Design review of a minibinder against a Flavobacterium XRE-family transcriptional regulator

The site on this XRE-family transcriptional regulator from Flavobacterium posed a mixed chemical problem. Its helices presented isoleucine, leucine and phenylalanine side chains, next to polar side chains and a loop with accessible backbone groups. A binder had to cover the nonpolar surface while compensating any polar groups that it cut off from water. All structures and binding changes described here came from a computational model that assessed predicted interfaces, and none was measured.

The target sequence, possibly a single domain of the protein, was: MLSKKHICNFIAKKWIIDKKDEEGKDISFTSYGNQCDLVTSTISKIASDEGYNIPINTLIKILRKEEMTLSQFFIECEREYF

The starting binder, 65 residues long, was: NIEEFFKRFAKDKSLLQEAFEEMIELGSPKSAGRGLYEYFKEQISPDEREELEKIYEEFMKLMKN

Backbone model:
Amino acid sequence: MLSKKHICNFIAKKWIIDKKDEEGKDISFTSYGNQCDLVTSTISKIASDEGYNIPINTLIKILRKEEMTLSQFFIECEREYF
Amino acid sequence: NIEEFFKRFAKDKSLLQEAFEEMIELGSPKSAGRGLYEYFKEQISPDEREELEKIYEEFMKLMKN
Repeated sequence: MLSKKHICNFIAKKWIIDKKDEEGKDISFTSYGNQCDLVTSTISKIASDEGYNIPINTLIKILRKEEMTLSQFFIECEREYF
Repeated sequence: NIEEFFKRFAKDKSLLQEAFEEMIELGSPKSAGRGLYEYFKEQISPDEREELEKIYEEFMKLMKN
């Protein structure tokens, strides 16, 4: 069963950690947060080893930026870990 | 505020139902639907979980076995 760690880890690995901006530089937590209309501390919690129980509205903001539906996200996340 | 509470629950319920409907259209495995449900269940107050469970049970009847 998917955990808070699975959900956050998938977000971080897919869109945050080791990702590059348009200039080829590592994207910062602040920059990614700005793109999603989220504060930097939220991105930091998602990228932490343990993650956190990410609120529904926070997840929707990320998915809106990434142009992925909630259904697609959970389908892909389940596929990654199971 | 009671009105904000019901608006918030109605929005979350709508999001869950829309996601389930899309999962059916995509032929998704039941495990993805369960994952989505458990995520929402952890975010919803105990008072609302009975209705959430009814939505989930109805959805699972429509999923491929």

At the start, the binder's first helix ran past target I56, I60, T69, S71 and I75. Its second helix lay against target F74 and reached the loop from N53 to P55. Each variant was made from the best design so far, called the baseline, and compared with it.

The first variant combined Y39F and Q43Y, and with them the target was predicted to be held far more weakly. In the binder's second helix, Y39 had rested among target I7, I54, I56, L59 and F74 and hydrogen-bonded to the backbone of I54, P55 and I56. Phenylalanine, lacking the hydroxyl, kept most of the nonpolar contacts but none of those bonds. Tyrosine at binder position 43 retained glutamine's bond to the target I54 backbone but lost the bond to N53 and the contact with P55. The loss of polar pairing probably mattered, though neither mutation could be blamed alone.

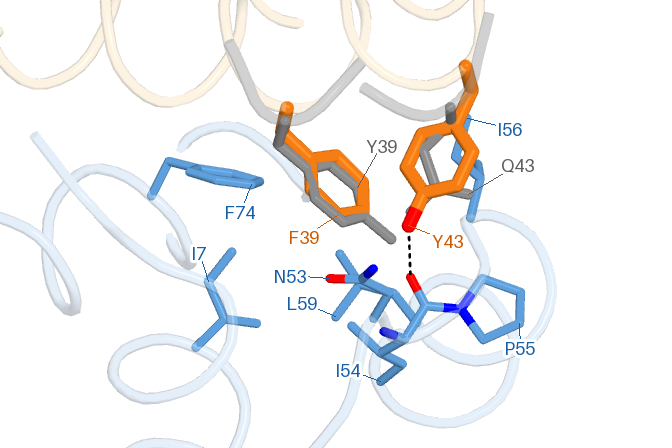
Binder mutations Y39F and Q43Y, with old side chains in gray, new ones in orange and target residues, including N53, I54, P55, I56 and F74, in blue. The close-ups each come from a single predicted structure, whose polar contacts are dashed; only those that persist from model to model count as bonds in the text.

Q43M alone, set against the same baseline, came out far worse in predicted binding. Methionine touched target N53 but made none of glutamine's hydrogen bonds. Binder Y39 also lost its bond to the target P55 backbone, and binder M23 lost contact with target I75. Methionine is roughly the size of glutamine, which suggested that the target loop needed the amide's hydrogen bonding.

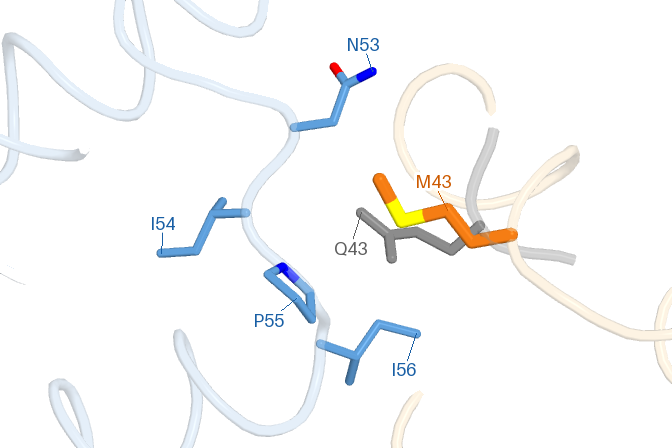
Binder mutation Q43M beside target N53, I54, P55 and I56.

D12L seemed to help binding in the prediction, and it entered the baseline. This position in the binder's first helix lay against target I56 both before and after the mutation. The likely gain was a better chemical match, since aspartate is costly to strip of water beside an isoleucine, whereas leucine buries favorably there.

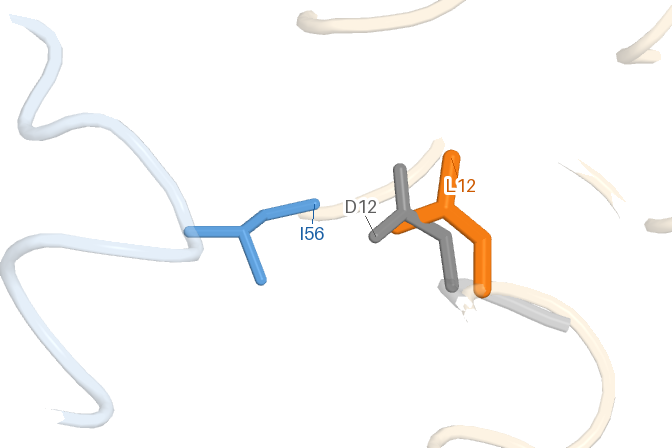
Binder mutation D12L beside target I56.

What L26A and L36A together did to predicted binding was to reduce it sharply. Binder L26, in the first helix, had leaned on target I75 in the baseline, and alanine made no lasting contact in its place. At position 36 in the second helix, alanine still reached target F74. Binder L15 and A19 gained contacts with target L70 and S71, while binder E22 no longer nestled against T69. Thinner nonpolar cover was a plausible cause, but this variant did not separate the mutations, and both were dropped.

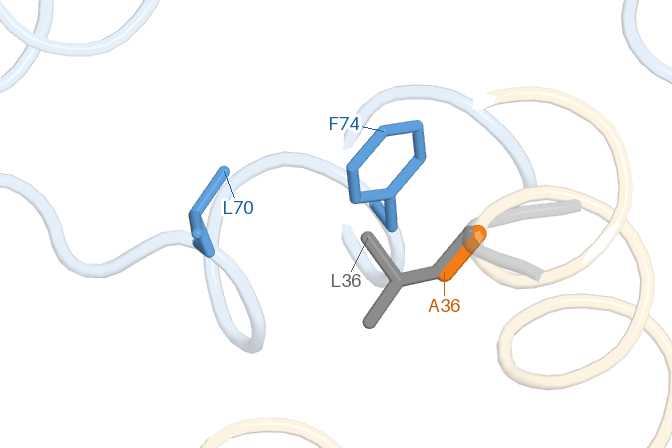
Binder mutation L36A beside target L70 and F74.

When K11W and S28A were introduced, predicted binding improved, and both joined D12L in the baseline. Binder K11, in the first helix, had no stable partner, whereas tryptophan lay against target I56 and N57. In the binder loop after that helix, alanine kept serine's contact with target I75 while removing a hydroxyl from beside it. Either the broad indole ring or the less polar loop residue could have helped, and their shares remained unknown.

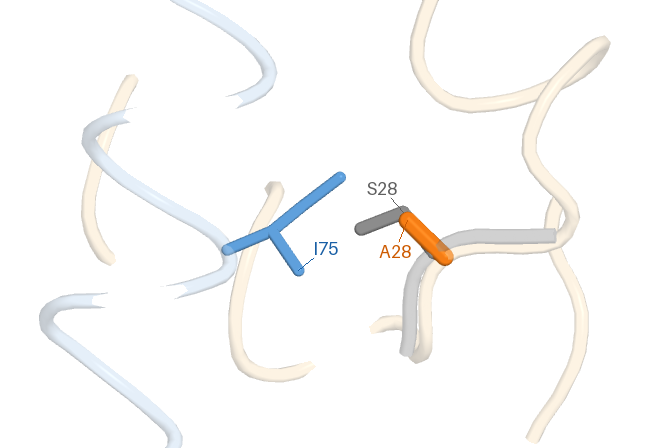
Binder mutation S28A beside target I75.

The variant pairing L36A with E50P registered no real change in predicted binding and was not kept. Alanine again touched target F74, and position 50, in the binder's third helix, had no consistent target contact as either residue. Nearby contacts shifted, with binder L15 gaining target I56 and L70, binder L26 leaving I75, and hydrogen bonds to target S71 and E78 disappearing. The tolerance of L36A here pointed to L26A as the likelier source of the earlier loss, although the baseline and the accompanying mutation both differed.

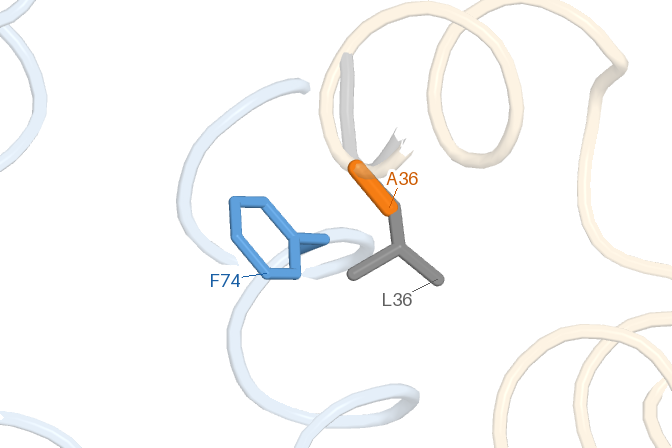
Binder mutation L36A beside target F74.

With F40Y, the target was expected to be held about equally tightly, so the baseline stood. Binder F40, in the second helix, had sat against target I56 and L70, and tyrosine only grazed them. Binder L15 meanwhile gained contacts with target I56, I60 and L70, and the backbone of binder A19 lost its bond to S71. The added hydroxyl offered no evident benefit on this nonpolar patch, and L15 may have made up for the looser fit.

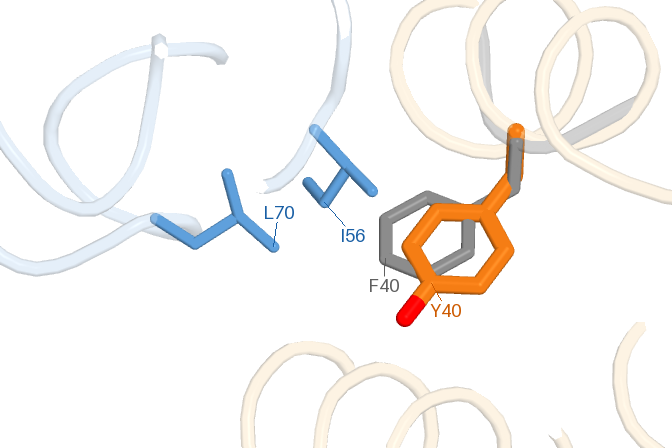
Binder mutation F40Y beside target I56 and L70.

E57Q, compared with the baseline, was computed to bind about equivalently and was set aside. Neither glutamate nor glutamine at this third-helix position engaged the target in a sustained way, so removing the charge presumably left the interface undisturbed.

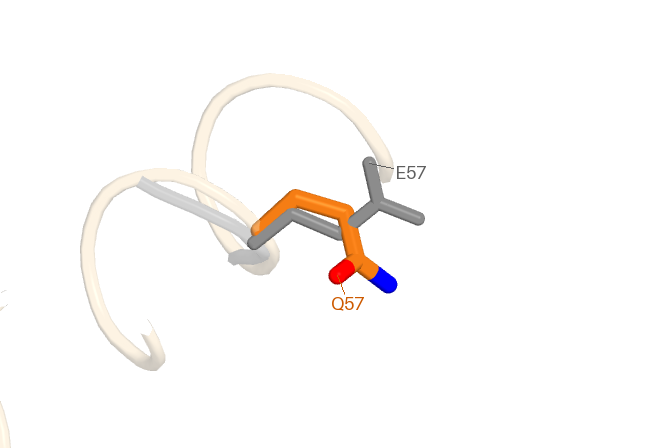
Binder mutation E57Q, with no target residue near enough to be drawn.

E38N seemed not to matter for modelled binding and was not carried forward. The shorter, neutral asparagine kept glutamate's contact from the binder's second helix to target M1, and binder L15 picked up target I60. The contact with the target's first residue apparently did not depend on a negative charge.

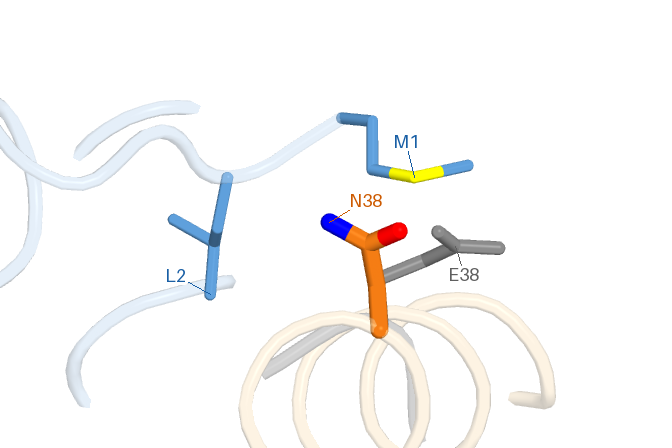
Binder mutation E38N beside target M1 and L2.

The effect of E42G on predicted binding was essentially nil, and the baseline was retained. This second-helix position only brushed target N53, whether as glutamate or as glycine. Glycine tends to destabilize helices, but no such cost showed in this comparison.

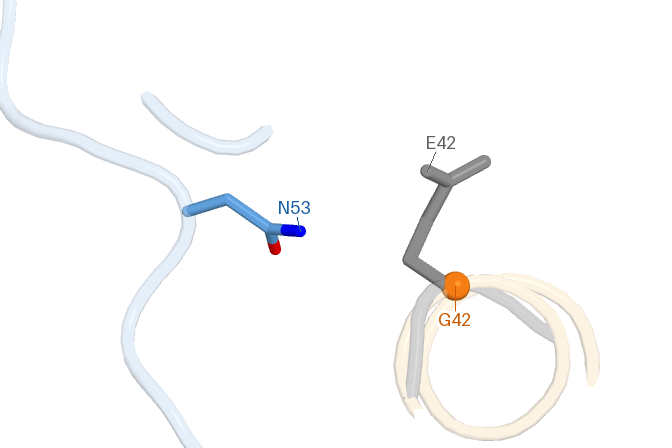
Binder mutation E42G beside target N53.

When M23H was placed in the baseline, predicted binding was greatly weakened. Binder M23, in the first helix, had lain across target S71 and I75. The variant could not be positioned reliably on the target, so its new contacts were unknown. By inference, a rigid, polar imidazole was a poor substitute for a flexible, nonpolar chain beside I75.

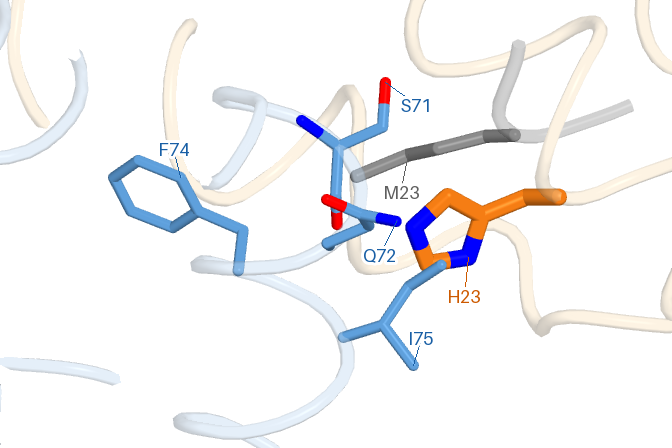
Binder mutation M23H, overlaid on the baseline pose, with target S71, Q72, F74 and I75.

Q17T amounted to no appreciable change in predicted binding and was left out. Neither residue at this first-helix position held a contact with the target. Elsewhere, the hydrogen bond to target S71 passed from binder A19 to E22, and A19 gained target L70. Binder M23 left target I75, and binder S31 lost its bond to E78. These shifts had no obvious link to the mutation and no apparent net effect.

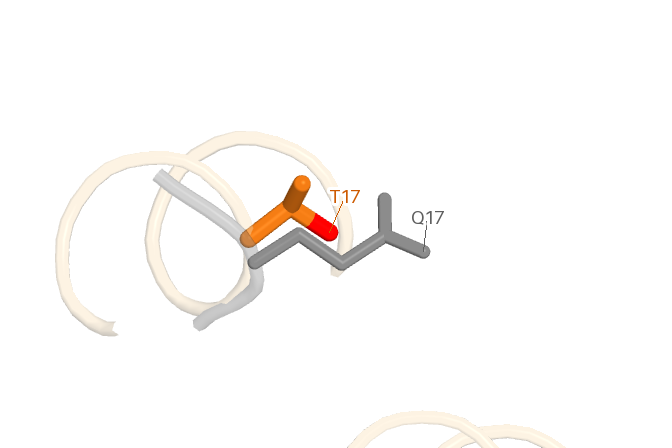
Binder mutation Q17T, with no target residue within drawing distance.

With L15V in place, the predicted hold on the target was about the same, and leucine stayed. Binder L15, in the first helix, had only skimmed target I56 and L70 in this baseline, and valine was similarly marginal against I60 and L70. Binder W11 gained target I60, while binder M23 and S31 lost their contacts with I75 and E78. So lightly engaged a position could apparently accept a smaller nonpolar residue.

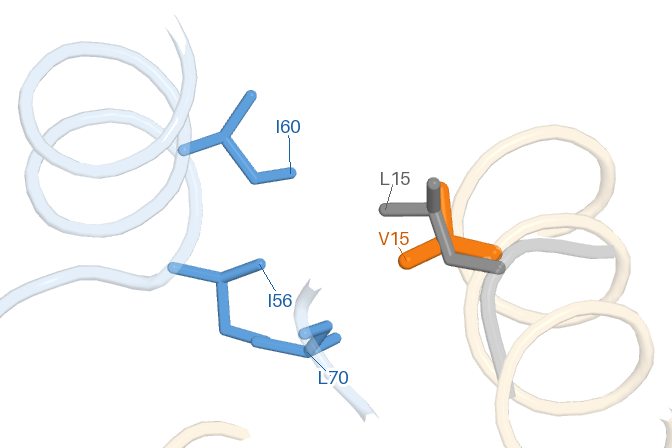
Binder mutation L15V beside target I56, I60 and L70.

E22M with M23Q, judged against the baseline, was far worse in computed binding. In the first helix, binder E22 had hydrogen-bonded to target T69 and rested against T69 and S71, while M23 covered S71 and I75. No dependable bound arrangement emerged for the variant. The pair removed a hydrogen-bonding group from beside a threonine and put one beside an isoleucine, and either mismatch might have been enough.

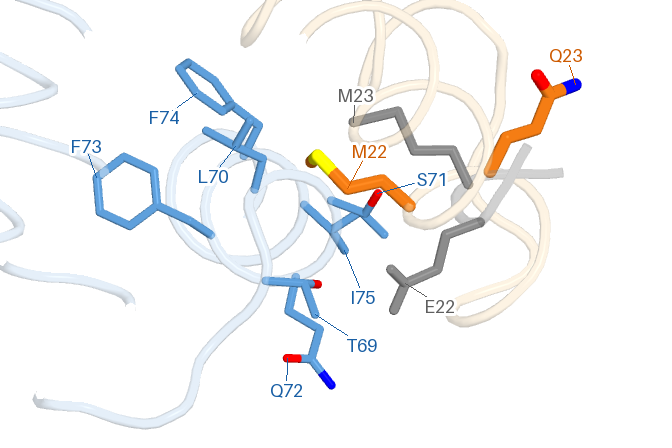
Binder mutations E22M and M23Q, overlaid on the baseline pose, with target residues including T69, S71 and I75.

Q43R appeared to hurt binding badly in the model. In this baseline, binder Q43 had hydrogen-bonded to the backbone of target I54 and I56 and fitted against P55 and I56. The arginine variant's placement was too uncertain to yield contacts. Glutamine's amide both donates and accepts hydrogen bonds, whereas the longer, charged arginine side chain only donates. Together with Q43M, this suggested a need for both the reach and the bonding pattern of glutamine.

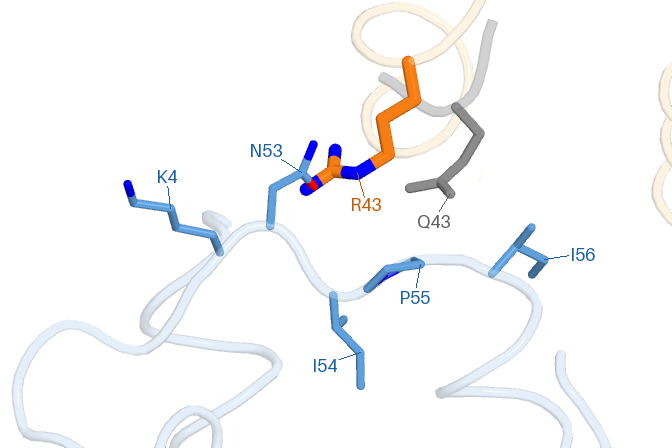
Binder mutation Q43R, overlaid on the baseline pose, with target K4, N53, I54, P55 and I56.

R8Y did essentially nothing to predicted binding and was not adopted. Binder R8, in the first helix, had hydrogen-bonded to target N57, while tyrosine made only glancing contact with I56. Binder W11 and L15 both gained target I60, and binder M23 lost I75. The arginine's bond was perhaps worth little, or the new nonpolar contacts offset its loss.

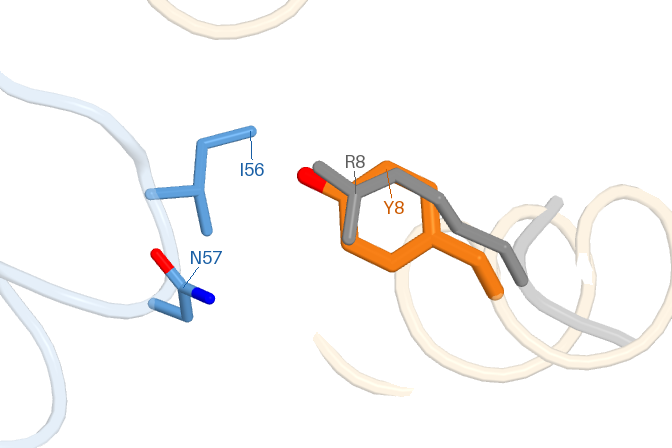
Binder mutation R8Y beside target I56 and N57.

When L26K and L36K were introduced together, predicted binding fell steeply, and the baseline was kept. The binder leucines had met target I75 and F74 respectively, and the model found no trustworthy placement for the lysine variant. Burying charged amines against these nonpolar residues would probably be costly, although the contribution of each lysine was not resolved.

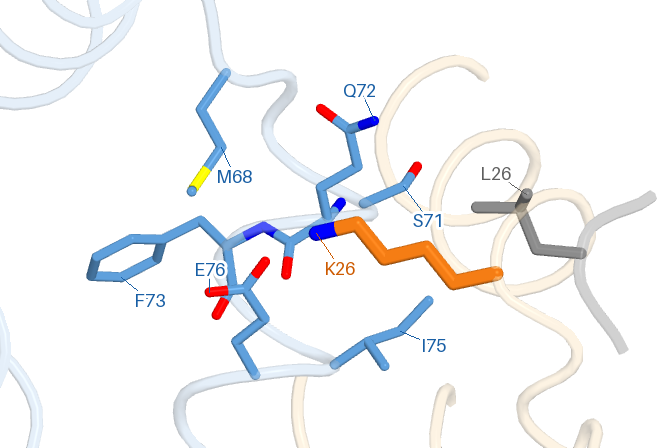
Binder mutation L26K, overlaid on the baseline pose, with target residues including S71, Q72, I75 and E76.

The best design overall carried K11W, D12L and S28A. It was predicted to bind better than the starting design, and its interface was modelled with confidence.

Its sequence was: NIEEFFKRFAWLKSLLQEAFEEMIELGAPKSAGRGLYEYFKEQISPDEREELEKIYEEFMKLMKN

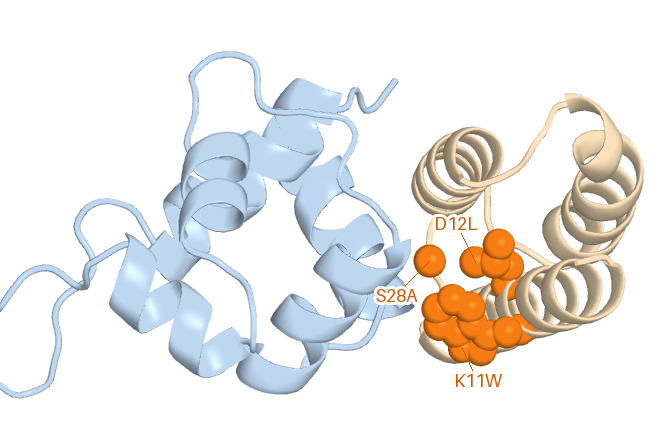
The whole final complex, with the target in pale blue, the binder in pale orange and the side chains that differ from the start as orange spheres.

The predictions favored nonpolar cover around target I56 and I75. At I56, leucine at binder position 12 was the only improvement traced to a single mutation, and it sat alongside binder W11, Y39 and F40. Target I75 was covered by binder M23, L26, A28 and A32, with binder L36 on the neighboring F74. W11 and A28 were supported only as a pair. The predictions also favored keeping the hydrogen bonds to the target backbone from I54 to I56, most clearly through glutamine at binder position 43. The hydroxyl of binder Y39, and the bond from binder E22 to target T69, looked worth preserving too, although neither residue was changed alone.

The changes to avoid, on these predictions, were replacing binder Q43, putting polar residues at position 23, and shortening or charging the leucines at 26 and 36 together. The substitutions tried at binder positions 8, 15, 17, 38, 40, 42 and 57 were tolerated without gain, as was L36A with E50P.